Side-chain swaps in a minibinder against an Mth938-like domain

The site on the Mth938-like domain-containing protein from Actinomycetota posed a problem of mixed chemistry. Aromatic rings lay among arginines, histidines and glycines, mostly on loops, so a binder had to cover nonpolar surface while accommodating polar groups that are costly to strip of water. Every structure and binding outcome described here came from computational prediction, and none was measured.

Target sequence: MARLGDYRFGRLTVDGTEHTRDLIVLPDRVVSDWWRREGHSLALEDLEEVLDALPERLILGVGAHGRLRPDPAVIAALERRGVTIECLPTDAAVRRYGELDERRTAAALHLTC

Starting minibinder, 87 residues: RSSRRRIRSRAARRLAREMAELIRRGREDEALLSLYDNPEVALLSEGDKEAMREALREVARAQGWDEAEVFFDDQAGDLSVVVERNR

Backbone model:
């Protein structure tokens, strides 16, 4: 059974529960209602809560229209921690997550644009 | 007694008009239509949002669409309309 279920614009099912707000999926928990300082930018502070819990890979769902962009500081910080980041439109991000080992993968997902 | 929705704020009335224009200008093959970066989206009350959803459902019914939904992203200032037109 896939941990991330059906994605539709603005909606994602995780472990049988529908979410309608942005979220971070970690191997052992889900951070719901993920809020960023700026709606279409990912700053390092937006990941602060989870940085030390990130596994080897982070899939960033950048929205259906690719509006979410990570700051260079985020890329640099993840590299220093040995965390590989993949940025994909959110439907592709959900599919990509399903191809990987969920114990070694996190997903930060912007569900709308 | 009226079942008419009340759109109470100036922001809601402007955004409802922008939503209508977005729909009118949309191409037949577009299922997702969006306005970006409008800070007035965060000013909408839940009542305003519901009135806008209801207005969109009436448009969908009049157009013969299978479904239409509107999504609000207060953080980004986005308004998006998802349309399922007839096959």
């Amino acid at each position: 059974m896939a941990r991330l279920g059906d994605y539709r614009f603005g909606r994602l099912t995780v472990d049988g529960t529908e979410h309608t707000r942005d979220l971070i999926v970690l191997p052992d928990r889900v951070v719901s209602d993920w809020w960023r300082r700026e709606g279409h930018s990912l700053a390092l502070e937006d990941l602060e809560e989870v940085l030390d819990a990130l596994p080897e890979r982070l899939i960033l769902g950048v929205g259906a229209h690719g509006r979410l962009r990570p700051d260079p500081a985020v890329i640099a910080a993840l590299e220093r921690r040995g965390v590989t980041i993949e940025c994909l439109p959110t439907d592709a991000a959900v599919r990509r997550y399903g191809e990987l080992d969920e114990r070694r993968t996190a997903a930060a997902l912007h569900l709308t644009c | 007694r009226s079942s008419r929705r009340r759109i109470r704020s100036r922001a809601a009335r402007r955004l409802a008009r922008e939503m209508a224009e977005l729909i009118r200008r949309g191409r037949e093959d577009e299922a997702l239509l969006s306005l970006y970066d409008n800070p007035e989206v965060a000013l909408l009350s839940e009542g305003d949002k519901e009135a806008m959803r209801e207005a969109l459902r009436e448009v969908a019914r009049a157009q013969g669409w299978d479904e239409a939904e509107v999504f609000f992203d207060d953080q980004a200032g986005d308004l998006s309309v998802v349309v399922e037109r007839n096959r």

Each mutant was built on and compared with the reference, meaning the best design up to that point. The starting minibinder was the first reference.

Carrying Ser34 to Ala, the binder was predicted to attach to the target with about equal firmness. Ser34, on the binder's first strand, only grazed target His65 and Cys113, and alanine did the same. The hydroxyl therefore seemed to contribute little. The reference kept its serine.

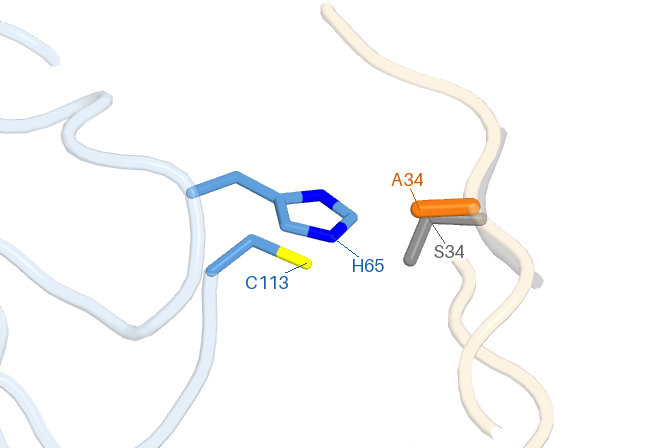
Binder Ser34 to Ala beside target His65 and Cys113, with the old side chain in gray, the new one in orange and target residues in blue. In every panel, a dashed line is a polar contact in that particular model; some don't hold up in repeat predictions, and the text doesn't count them.

Following Glu69 to Trp and Ser80 to Trp, the binder was predicted to bind far more weakly. Glu69, on the second strand, had formed a salt bridge with target Arg11, while Ser80, on the third, had rested against target Phe9. The mutant could not be placed reliably on the target. Two indole rings may have been too bulky, but their effects could not be separated, and neither was kept.

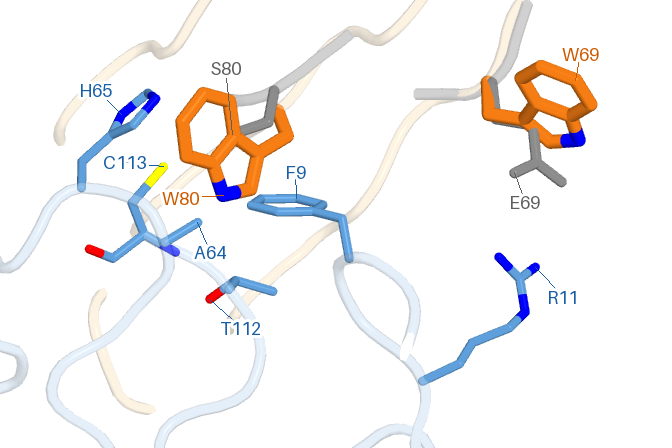
Binder Glu69 to Trp and Ser80 to Trp, laid onto the reference pose near target Phe9, Arg11 and His65.

With Ser34 to Leu in place, predicted binding fell steeply. Serine's light touch on target His65 and Cys113 gave way to an uncertain binding arrangement. Since alanine had been tolerated, the likely difficulty was leucine's size: a residue that makes little contact does not necessarily have room to grow. The reference was unchanged.

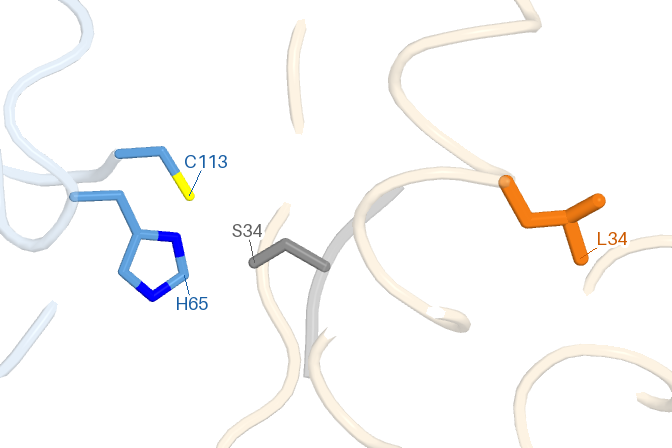
Binder Ser34 to Leu, laid onto the reference pose beside target His65 and Cys113.

The effect of Ser80 to Phe on modelled binding was negative. Serine had sat against target Phe9, and although two phenyl rings can pack well together, this mutant gave no dependable complex. A small residue here may have allowed the binder's strand to approach the target ring closely. Serine stayed.

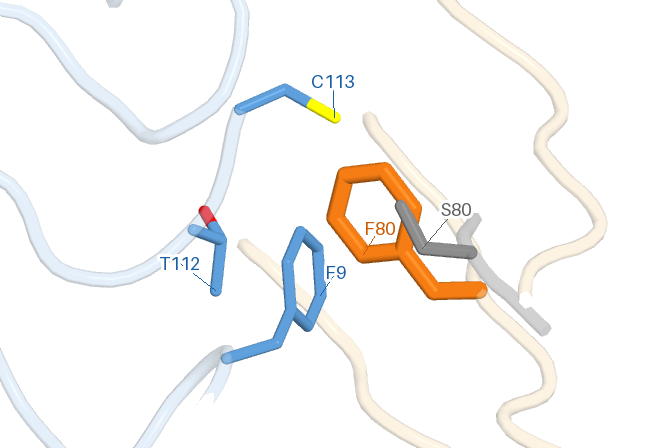
Binder Ser80 to Phe with target Phe9, Thr112 and Cys113.

Carrying Phe71 to Glu, the binder was expected to attach far less firmly. Phe71 had reached from the second strand across target Phe9, Gly10 and Arg11, whereas the mutant had no well-defined position. Glutamate could in principle pair with the arginine, but it probably could not replace a flat nonpolar ring lying over an aromatic residue and a glycine backbone. The swap was dropped.

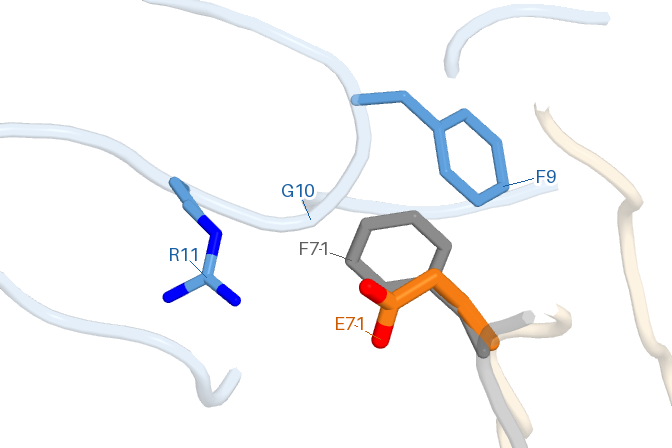
Binder Phe71 to Glu with target Phe9, Gly10 and Arg11.

Following Ser80 to Met, the binder bound far more weakly in the prediction. No trustworthy geometry emerged to show what replaced serine's contact with target Phe9. Methionine is flexible and unbranched, so the trouble at this position seemed to extend beyond rigid rings to larger side chains generally. The reference stood.

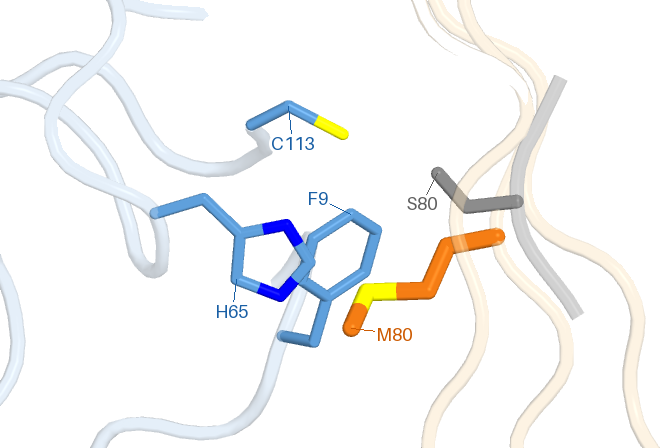
Binder Ser80 to Met with target Phe9, His65 and Cys113.

With Ser34 to Ile in place, computed binding dropped sharply. Where serine had brushed target His65 and Cys113, isoleucine's contacts could not be assigned with confidence. Isoleucine usually suits a strand, which made crowding the more plausible explanation, as with leucine. The swap was not carried forward.

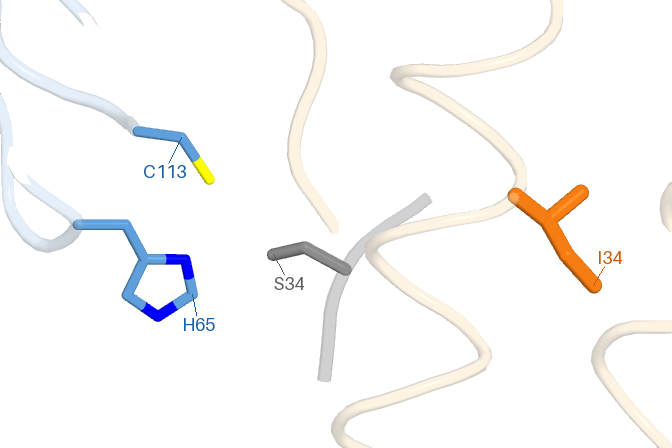
Binder Ser34 to Ile, laid onto the reference pose beside target His65 and Cys113.

The joint effect of Leu32 to Ile and Ser80 to Tyr on predicted binding was negative. Leu32, on the first strand, had lain against target Phe9 and His65, sharing the Phe9 ring with binder Ser80. The mutant's placement was uncertain. Tyrosine fitted the pattern of unfavorable bulk at position 80, but this pair could not show which swap was responsible. Both were set aside.

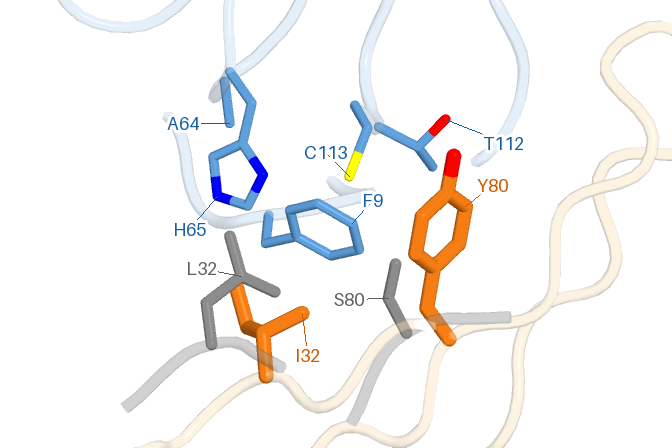
Binder Leu32 to Ile and Ser80 to Tyr with target Phe9, His65, Thr112 and Cys113.

Carrying Asp78 to Tyr, the binder was modelled as attaching less firmly. Asp78, on the third strand, had made a hydrogen bond to target His40, and no convincing complex formed with tyrosine. A short carboxylate is a good partner for histidine, whereas tyrosine holds its hydroxyl much farther from the backbone and probably could not reproduce that geometry. Aspartate was retained.

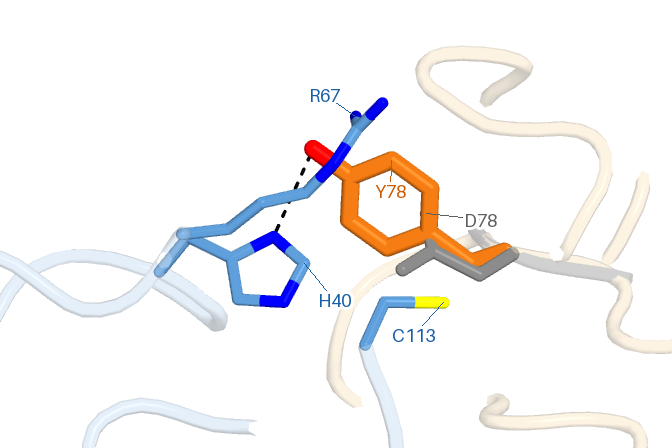
Binder Asp78 to Tyr with target His40, Arg67 and Cys113.

Following Glu69 to Met, the binder was predicted to bind more strongly. The salt bridge to target Arg11 disappeared, and methionine made only glancing contact with that residue, so the contacts alone did not explain the gain. Exposed salt bridges often yield little because both charges are already well solvated, and a flexible nonpolar chain may have suited the arginine's aliphatic stem. This mutant became the reference.

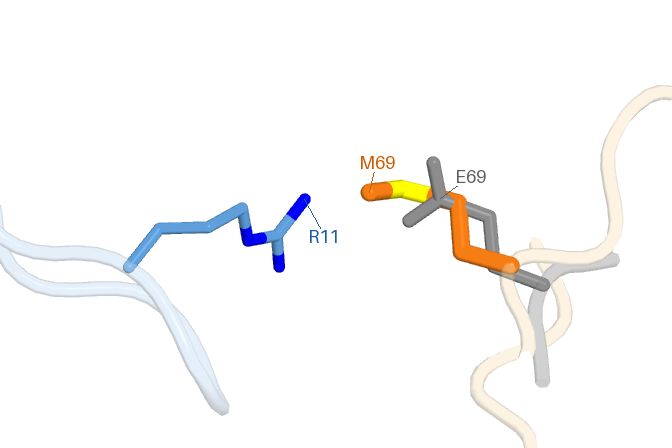
Binder Glu69 to Met beside target Arg11.

With Asp73 to Phe in place, expected binding fell a long way. Asp73, on the second strand, had been hydrogen bonded to target Thr112, and the mutant lacked a reliable fit to the target. A phenyl side chain cannot supply that bond and needs more space, either of which could have mattered. The reference kept Asp73.

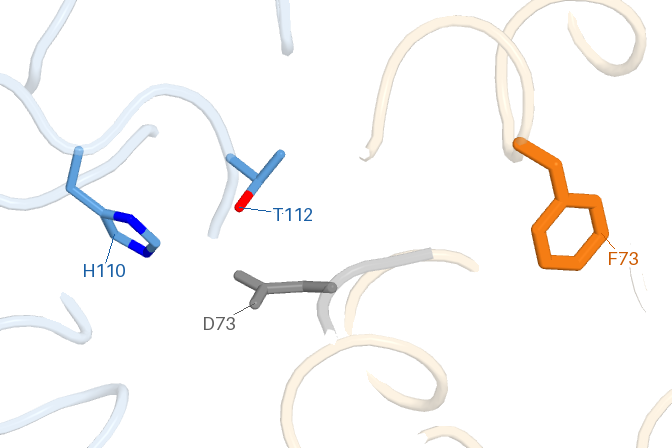
Binder Asp73 to Phe, laid onto the reference pose near target His110 and Thr112.

The effect of Leu32 to Ile together with Gln75 to Asn on computed binding was strongly positive. Ile32 touched target Phe9 and His65, as leucine had. In the loop between the binder's second and third strands, Gln75 had contacted target Trp35, Arg36 and Gly39. Asn75 kept the packing against Trp35 and the hydrogen bond to the Arg36 backbone, but gave up the rest. Nearby, binder Asp74 gained contact with target Trp35, and binder Asp73 came close to the like charge of target Asp22, normally a cost.

The shorter amide may have drawn the loop into a better fit, and isoleucine may have steadied the strand, but neither swap was tested alone. Both joined Met69 in the new reference.

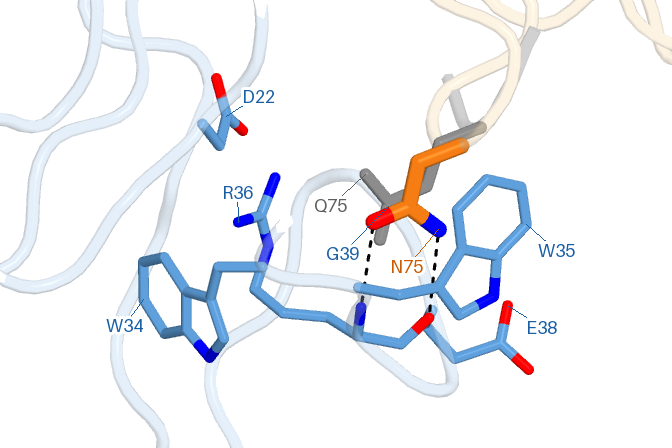
Binder Gln75 to Asn with target Asp22, Trp35, Arg36 and Gly39.

Carrying Asp74 to Leu, the binder was predicted to hold the target much less firmly. Asp74 had leaned on target Trp35 from the loop. Leucine might seem a natural partner for an indole, yet the mutant could not be positioned with confidence. Aspartate often favors tight turns, so it may have been supporting the loop's shape. The reference remained as it was.

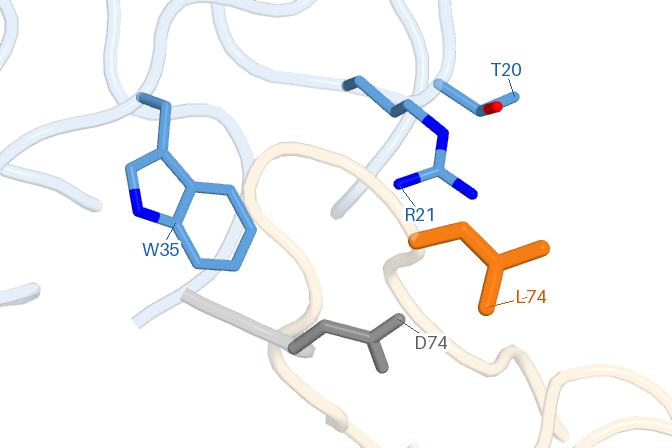
Binder Asp74 to Leu, laid onto the reference pose near target Thr20, Arg21 and Trp35.

Following Ile32 to Trp and Ser80 to His, the binder was expected to bind far more weakly. Trp32 still met target Phe9 and His65, and His80 kept serine's contact with target Phe9 while adding Cys113. Elsewhere, binder Tyr36 lost its hydrogen bond to target His65. The larger rings may have shifted the interface despite making contacts of their own, though the blame could not be divided between them. Neither was adopted.

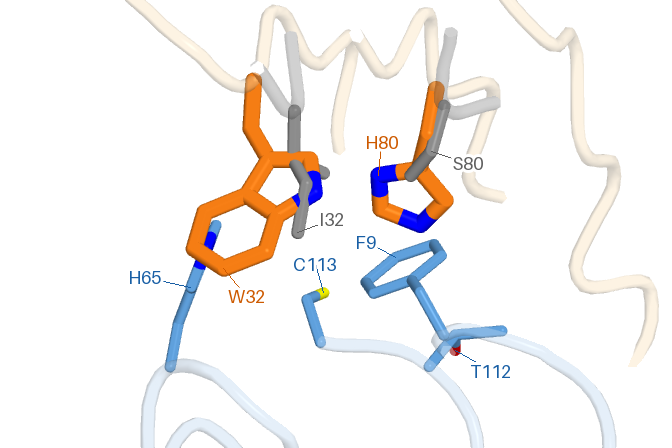
Binder Ile32 to Trp and Ser80 to His with target Phe9, His65, Thr112 and Cys113.

With Asp74 to Phe in place, modelled binding fell heavily. Aspartate had touched target Trp35, but the mutant complex was too uncertain to show any ring stacking in its place. Aliphatic and aromatic replacements had now fared alike, suggesting that this loop position needed aspartate's small size, charge or backbone preference more than extra nonpolar surface. Asp74 stayed.

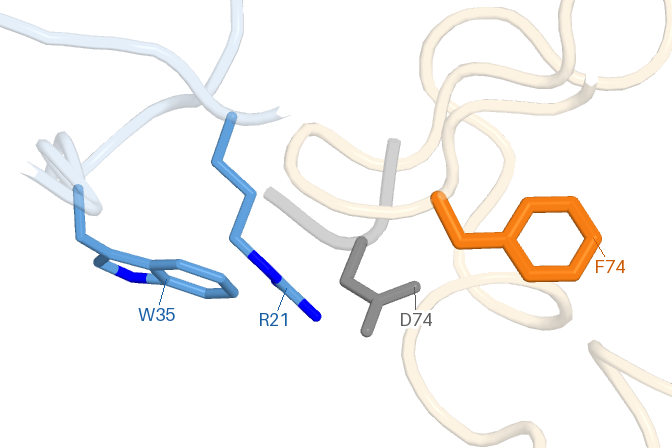
Binder Asp74 to Phe, laid onto the reference pose near target Arg21 and Trp35.

The effect of Tyr36 to Trp on predicted binding was roughly neutral. Tyr36, in the loop after the first strand, had made a hydrogen bond to target His65 and lain against Arg67 and Cys113. Tryptophan lost the bond but packed against all three, so its broader ring may have made up the difference. The reference kept tyrosine.

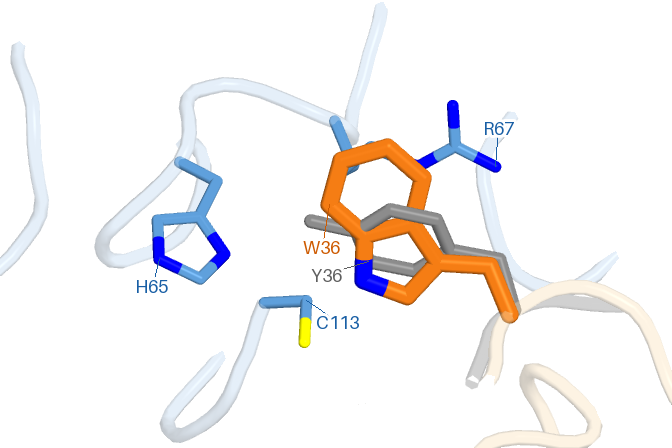
Binder Tyr36 to Trp with target His65, Arg67 and Cys113.

Carrying Ala76 to Ser, the binder was predicted to attach more firmly. Ala76, in the loop leading to the third strand, had contacted target Gly39 and His40, while serine contacted only His40. No new hydrogen bond to the target appeared, leaving the gain unexplained by contacts, although a small polar residue may have suited the loop better. The swap was kept.

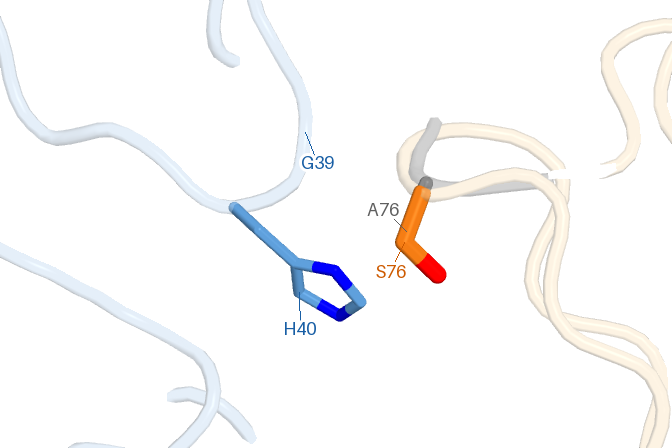
Binder Ala76 to Ser with target Gly39 and His40.

That mutant was the best design overall, with far stronger predicted binding than the start and a confidently modelled interface. It combined Leu32 to Ile, Glu69 to Met, Gln75 to Asn and Ala76 to Ser.

Final sequence: RSSRRRIRSRAARRLAREMAELIRRGREDEAILSLYDNPEVALLSEGDKEAMREALREVARAQGWDEAMVFFDDNSGDLSVVVERNR

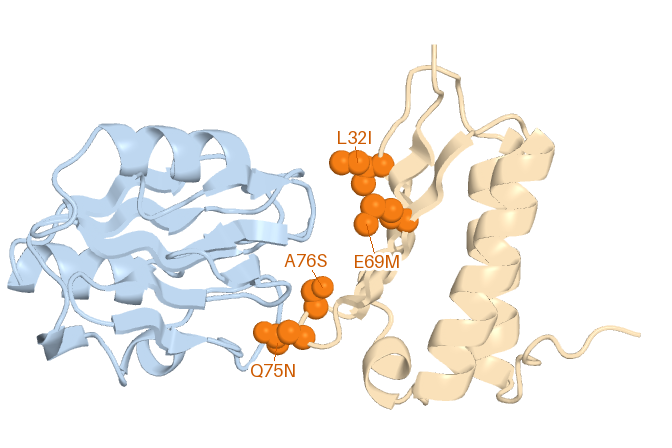
The whole final complex, with the target in pale blue, the binder in pale orange and the side chains that differ from the start as orange spheres.

Taken together, the predictions favored a closely fitted, largely nonpolar face around target Phe9, made by binder Ile32, Phe71, Ser80 and Val82, the last of which was never varied. Position 71 did much better with a ring than with a carboxylate. At position 69, methionine, which lay against target Arg11 in the final complex, was preferred to a salt-bridging glutamate. Position 36 accepted either tyrosine or tryptophan against target His65, Arg67 and Cys113.

Around that face, the predictions favored short polar side chains. Binder Asp73 bonded to target Thr112, Asp78 to target His40, and Asn75 to the backbone of target Arg36, although the asparagine's benefit was seen only alongside Ile32. Binder Asp74 and Ser76 rested against target Trp35 and His40 respectively, and the unvaried Asp37 made a salt bridge to target Arg67 and a hydrogen bond to His40. The changes to avoid, by these predictions, were bulk at binder positions 34 and 80, a negative charge at 71, and large hydrophobic or aromatic replacements for the aspartates at 73, 74 and 78.